Engineer: The starting design is a nanobody against the nucleoid-associated protein EbfC from Borreliaceae.

Target sequence: MAVNPLDFLKNMSSVKNNIDNIKKEISKITVCGKAGSNIVTIEMDGEFNVKKVSINKEFFDDLDNDAFEQMIKSALNDAVSKVKEEIKLKTMGVLPFGM

Starting nanobody: QVQLVESGGGLVQAGGSLRLSCAASGSFVRVGIMGWYRQAPGKQRELVAAISSYGSKNYGDFVKGRFTISRGNAKNTVYLQMNSLSVEDTAVYYCAADAALGGDPLKDYWGQGTQVTVSS

How does it sit on the target?

Analyst: Every structure and outcome here is a prediction, and none rests on a binding measurement. Numbering runs sequentially along each chain, without an antibody scheme.

The nanobody lies against a target helix and the tail that follows it. Its CDR2 hydrogen-bonds to the target's E85 and E86 and to the backbone at K82 and L89. In CDR3, its D98 and D108 form salt bridges with target K88. Its I33, Y37, L47 and A50 surround target M92, while its A96 and W110 meet target F97 in the tail. Each candidate is built on the best design so far, which we call the template.

Engineer: Binder I33, in CDR1, touches the target's E85, K88, L89, M92 and F97, and binder A50 rests against that same methionine. In the computational model, does I33->H with A50->V tighten or loosen the complex?

Analyst: It loosens the complex greatly, and no reliable pose emerges. A polar ring and an enlarged side chain may fit poorly around target M92, but the effects of the two replacements cannot be separated.

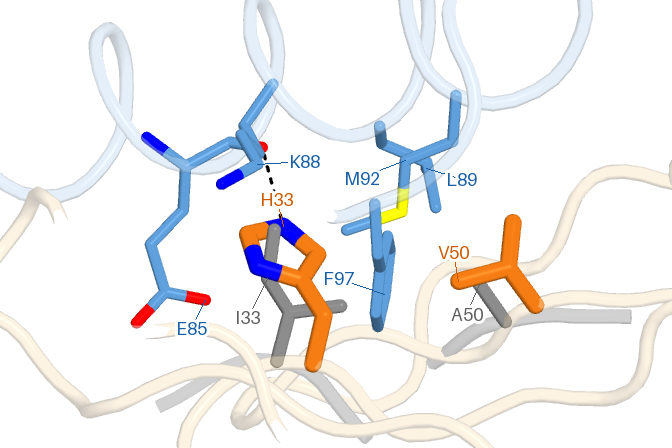
Binder I33->H and A50->V by target E85, K88, L89, M92 and F97, with old side chains gray, new ones orange and target residues blue. Each close-up shows one of several predicted models, with close polar atoms joined by dashes; the text goes by what most predictions agree on, which may be fewer bonds.

Engineer: Binder D98 pairs its charge with target K88. With D98->G, would the nanobody be expected to hold on more firmly?

Analyst: No, less firmly. Glycine only grazes target F97. Binder Y37 gains contact with target F97, and binder L101 with target S81, but these apparently cannot make up for the missing salt bridge.

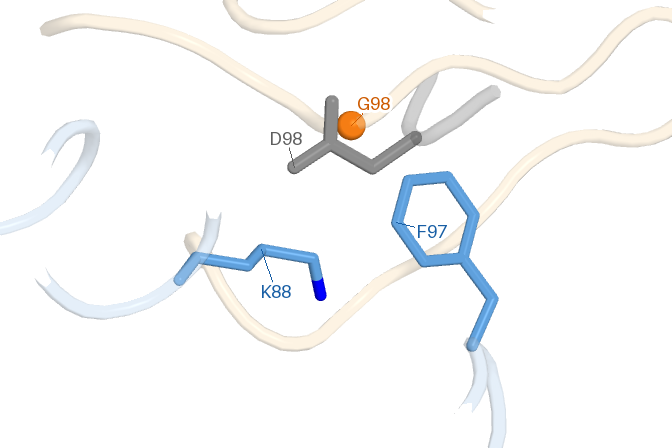
Binder D98->G beside target K88 and F97.

Engineer: Binder G32 only brushes target E85, and binder D98 has its bridge to target K88. Could G32->L with D98->E cost the nanobody some grip?

Analyst: No, the predicted grip tightens, and this candidate becomes the template. Leucine settles against target E85, while glutamate keeps the salt bridge and lies along target K88 and F97. Added contact with the charge preserved is a plausible reason, though neither replacement can take the credit alone.

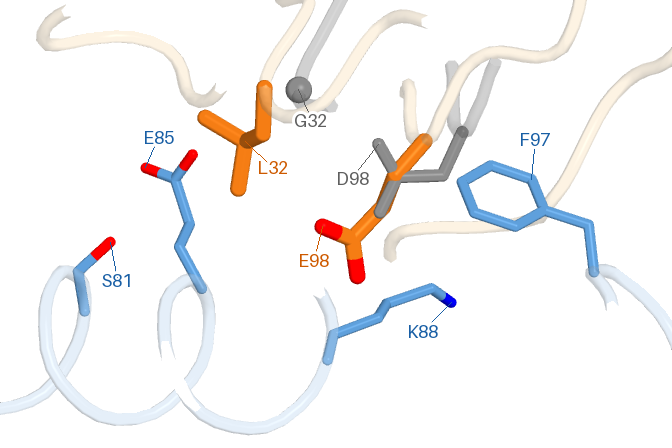
Binder G32->L and D98->E with target S81, E85, K88 and F97.

Engineer: Binder S53 hydrogen-bonds to target E85 through both backbone and side chain. If we swap in S53->K, does the nanobody hold on any differently?

Analyst: Yes, it is predicted to lose some hold. Lysine finds no stable partner, and binder Y54 loses its hydrogen bonds to target K82 and E86. Despite the acids nearby, a small, well-placed hydroxyl seems more useful here than a long, positive side chain.

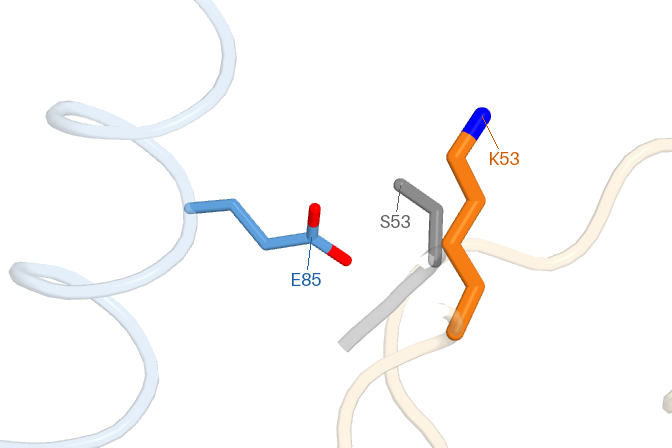
Binder S53->K next to target E85.

Engineer: Binder N58 touches target L89 and hydrogen-bonds to its backbone, while binder Y109 skims target F97. Is a candidate with N58->P and Y109->R stronger or weaker than the template?

Analyst: Far weaker, by prediction. Proline still touches target L89 but cannot donate a hydrogen bond, and arginine stays as marginal as the tyrosine. Binder W110 gains contact with target P96 and a bond to the F97 backbone. The lost bond or proline's backbone constraint may be responsible, although the arginine could contribute.

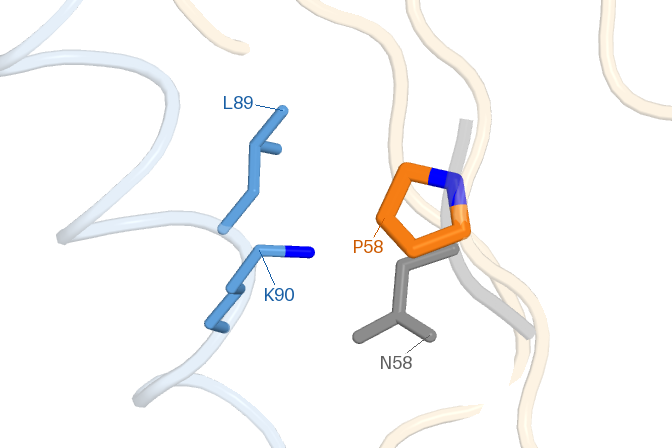
Binder N58->P near target L89 and K90.

Engineer: In the template, binder S52 has only glancing contact with target E85 and L89. Does S52->T tighten or loosen the modelled complex?

Analyst: Neither, it is about unchanged, so serine stays. Threonine sits more closely against both residues, and binder I33 trades its packing against target E85 for a backbone hydrogen bond. There seems to be room for the extra methyl group, but little benefit.

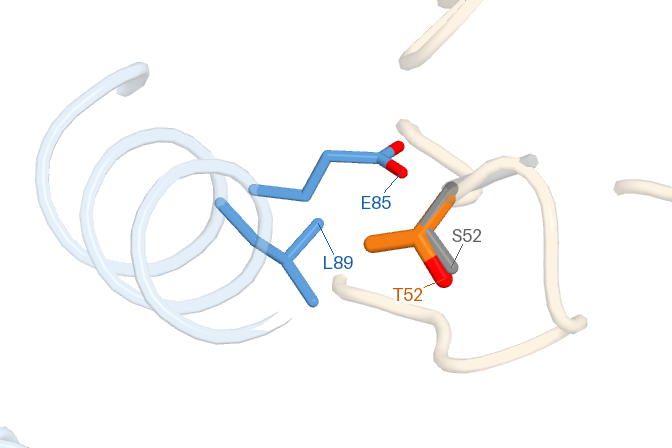
Binder S52->T with target E85 and L89.

Engineer: Binder E98 lies against target K88 and F97 and forms a salt bridge with the lysine. Would E98->L make the nanobody hold on more firmly?

Analyst: No, much less firmly in the model. Leucine touches both residues, and binder W110 gains a bond to the backbone of target F97, but the salt bridge is gone. Together with the glycine result, this suggests that the position needs negative charge as well as contact.

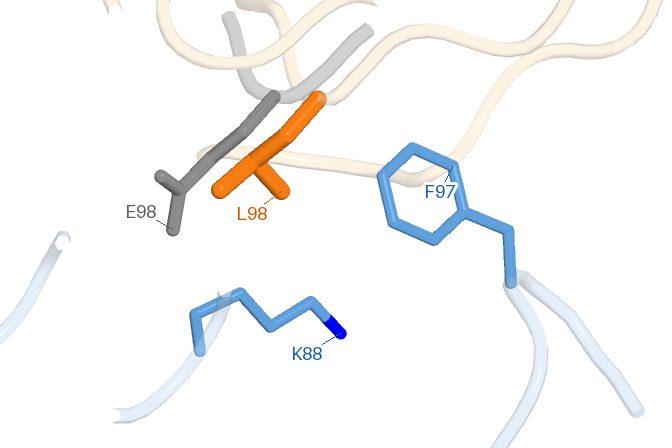
Binder E98->L beside target K88 and F97.

Engineer: Binder Y54 contacts target K82, E85 and E86, hydrogen-bonding to the K82 backbone and to E86. Could Y54->Q cost some grip?

Analyst: No, the computed grip tightens, and the template now carries Q54. Glutamine gives up the contact with target E85 but keeps the rest, including the hydrogen bonds, and binder S52 gains a bond to target E86. The slimmer amide may let CDR2 settle better against the helix.

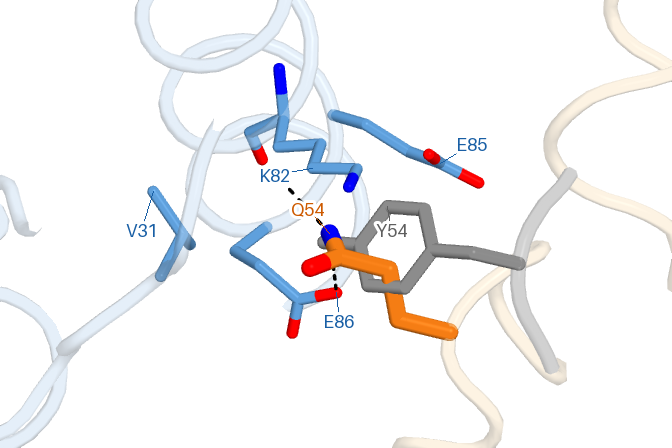
Binder Y54->Q among target V31, K82, E85 and E86.

Engineer: Binder D108 forms a salt bridge with the target's K88, touches its F97 and bonds to its G98 backbone. If we swap in D108->I, does the hold change?

Analyst: Yes, the predicted hold weakens. Isoleucine rests against target F97 and G98, but its hydrocarbon side chain supplies neither the charge nor the hydrogen bond, which probably explains the loss.

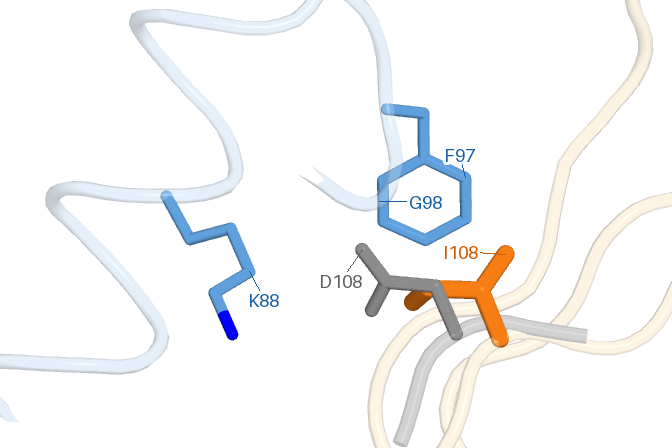
Binder D108->I with target K88, F97 and G98.

Engineer: Binder Q54 bonds to the target's K82 backbone and to its E86. Is the Q54->H candidate a stronger or weaker binder than the template?

Analyst: Weaker, in the prediction. Histidine touches target K82, E85 and E86 and still bonds to E86, but the backbone bond disappears, as does the bond from binder S52 to target E86. The ring probably cannot place its polar atoms where glutamine does.

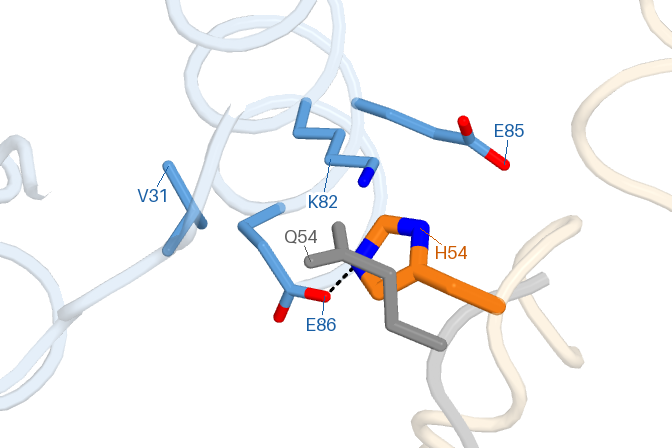
Binder Q54->H among target V31, K82, E85 and E86.

Engineer: Like binder Q54, binder S56 hydrogen-bonds to target E86. In the model, does Q54->D with S56->I tighten or loosen the complex?

Analyst: It loosens it sharply. Aspartate scarcely reaches target K82 and E85, and isoleucine lies against target E86 and L89 without bonding. Binder S52 also loses its bond to target E86, and binder L32 its contact with target E85. Charge repulsion and the removal of hydrogen-bond donors could both contribute.

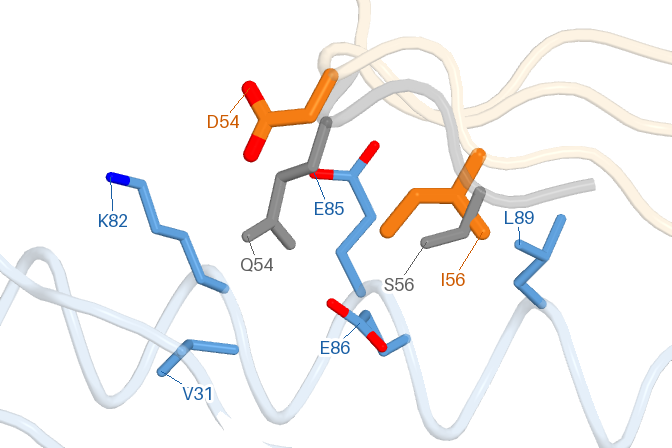
Binder Q54->D and S56->I with target K82, E85, E86 and L89.

Engineer: Binder A96 sits against target F97. With A96->W, would the nanobody hold on more firmly?

Analyst: No, it is expected to hold less firmly. Tryptophan meets target K88 and M92 instead. Binder E98 and D108 lose contact with target F97, and binder Y37 loses its bond to the backbone of target M92. The large ring probably crowds the space that the target's phenylalanine occupies.

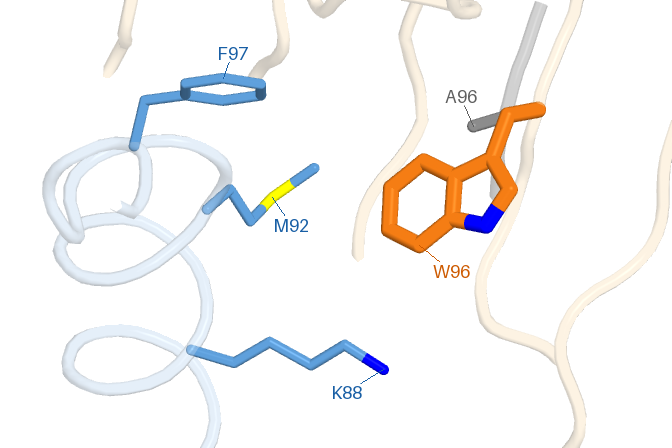
Binder A96->W near target K88, M92 and F97.

Engineer: Binder Q54 bonds to target K82 and E86, while binder E98 engages target K88 and F97. Could Q54->H together with E98->Y cost some grip?

Analyst: Yes, the modelled grip loosens greatly. Histidine touches target K82 and now bonds to target E85, while tyrosine meets target K88 without a salt bridge. Histidine alone costs less, so losing the acid probably adds to the damage.

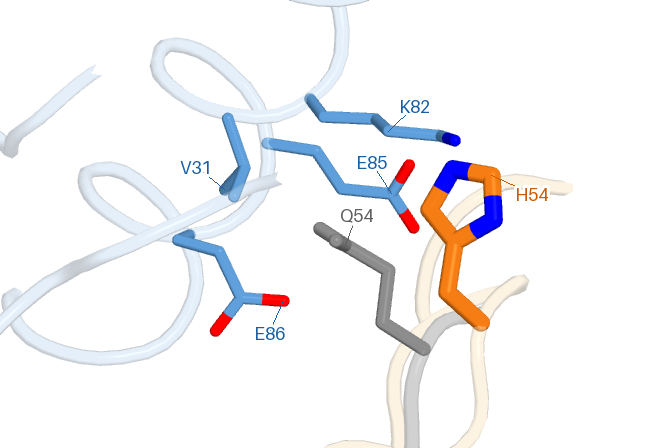
Binder Q54->H beside target V31, K82, E85 and E86.

Engineer: The template's Q54 has those same bonds to target K82 and E86. If we swap in Q54->K, does the nanobody hold on any differently?

Analyst: Yes, its predicted hold is far poorer. The candidate has no dependable placement on the target, so there are no contacts to explain why. Nearby acids are evidently not enough to make lysine suitable.

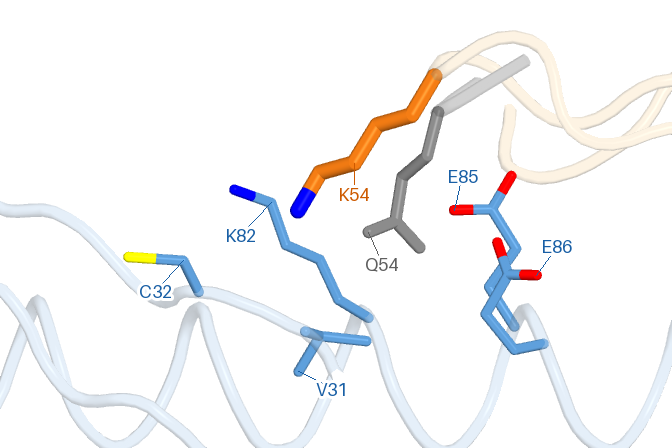
Binder Q54->K laid onto the earlier design's pose, with target V31, C32, K82, E85 and E86.

Engineer: Binder A97 hardly reaches target F97. Is the A97->W candidate stronger or weaker than the template?

Analyst: Weaker, as computed. Tryptophan makes similarly faint contact with target F97, and the contacts do not account for the decline.

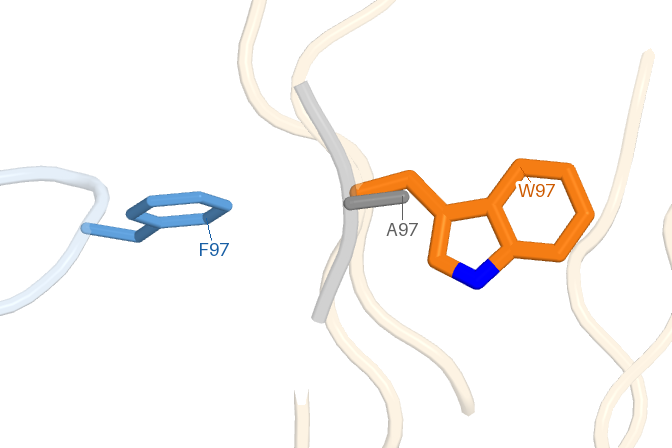
Binder A97->W next to target F97.

Engineer: Binder I33 spans target E85, K88, L89, M92 and F97. Does I33->V tighten or loosen the modelled complex?

Analyst: Neither, it is about the same, and the template keeps isoleucine. Valine retains contact with target M92 and bonds through its own backbone to target E85. Binder E98 loses its salt bridge and its contact with target F97, which is surprising given the other results at that position. The new backbone bond may compensate.

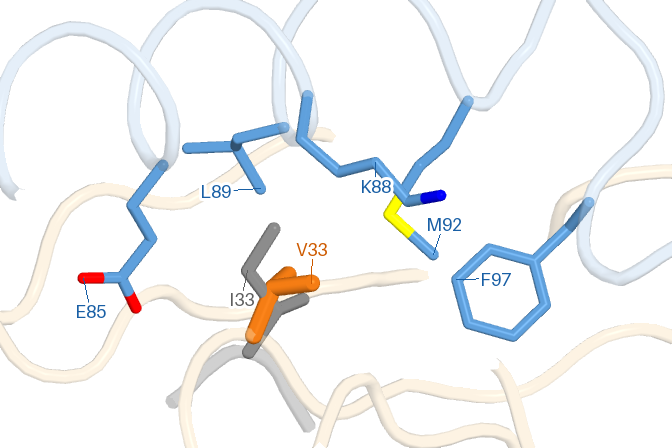
Binder I33->V with target E85, K88, L89, M92 and F97.

Engineer: Binder S52 touches target E85 and bonds to target E86, and binder N58 bonds to the backbone of target L89. With S52->Y and N58->M, would the nanobody hold on more firmly?

Analyst: No, far less firmly by prediction, and its position on the target becomes uncertain. Tyrosine may crowd the helix, and methionine cannot reproduce the amide's hydrogen bond, but either replacement could be responsible.

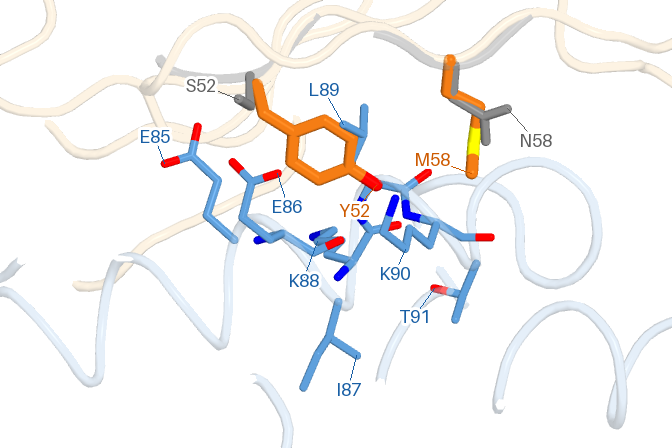
Binder S52->Y and N58->M laid onto the earlier design's pose, with target residues E85 through T91.

Engineer: Which design comes out best overall?

Analyst: The one carrying G32->L, Y54->Q and D98->E. It is predicted to bind better than the starting design, and its interface is modelled with confidence.

Final nanobody: QVQLVESGGGLVQAGGSLRLSCAASGSFVRVLIMGWYRQAPGKQRELVAAISSQGSKNYGDFVKGRFTISRGNAKNTVYLQMNSLSVEDTAVYYCAAEAALGGDPLKDYWGQGTQVTVSS

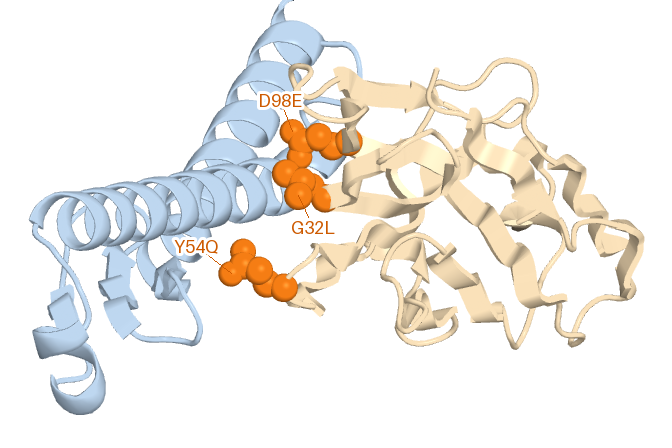
The whole final complex, with the target pale blue, the binder pale orange and the side chains that differ from the start as orange spheres.

Engineer: What does this target want from a binder?

Analyst: Facing target E85 and E86, the predictions favor neutral hydrogen-bond donors: serines at binder positions 52, 53 and 56, with threonine tolerated at 52, and glutamine at 54. Binder N58 extends that bonding to the backbone of target L89. Around target K88, they favor acids at binder positions 98 and 108, with E98 appearing alongside L32 in the best design.

Target M92 and F97 sit against a largely nonpolar surface made by binder I33, Y37, L47, A50, A96 and W110, where valine also serves at 33. The predictions argue against lysine at binder position 53 or 54, tryptophan at 96 or 97, and trading either acid for an uncharged side chain, even one that still touches the target.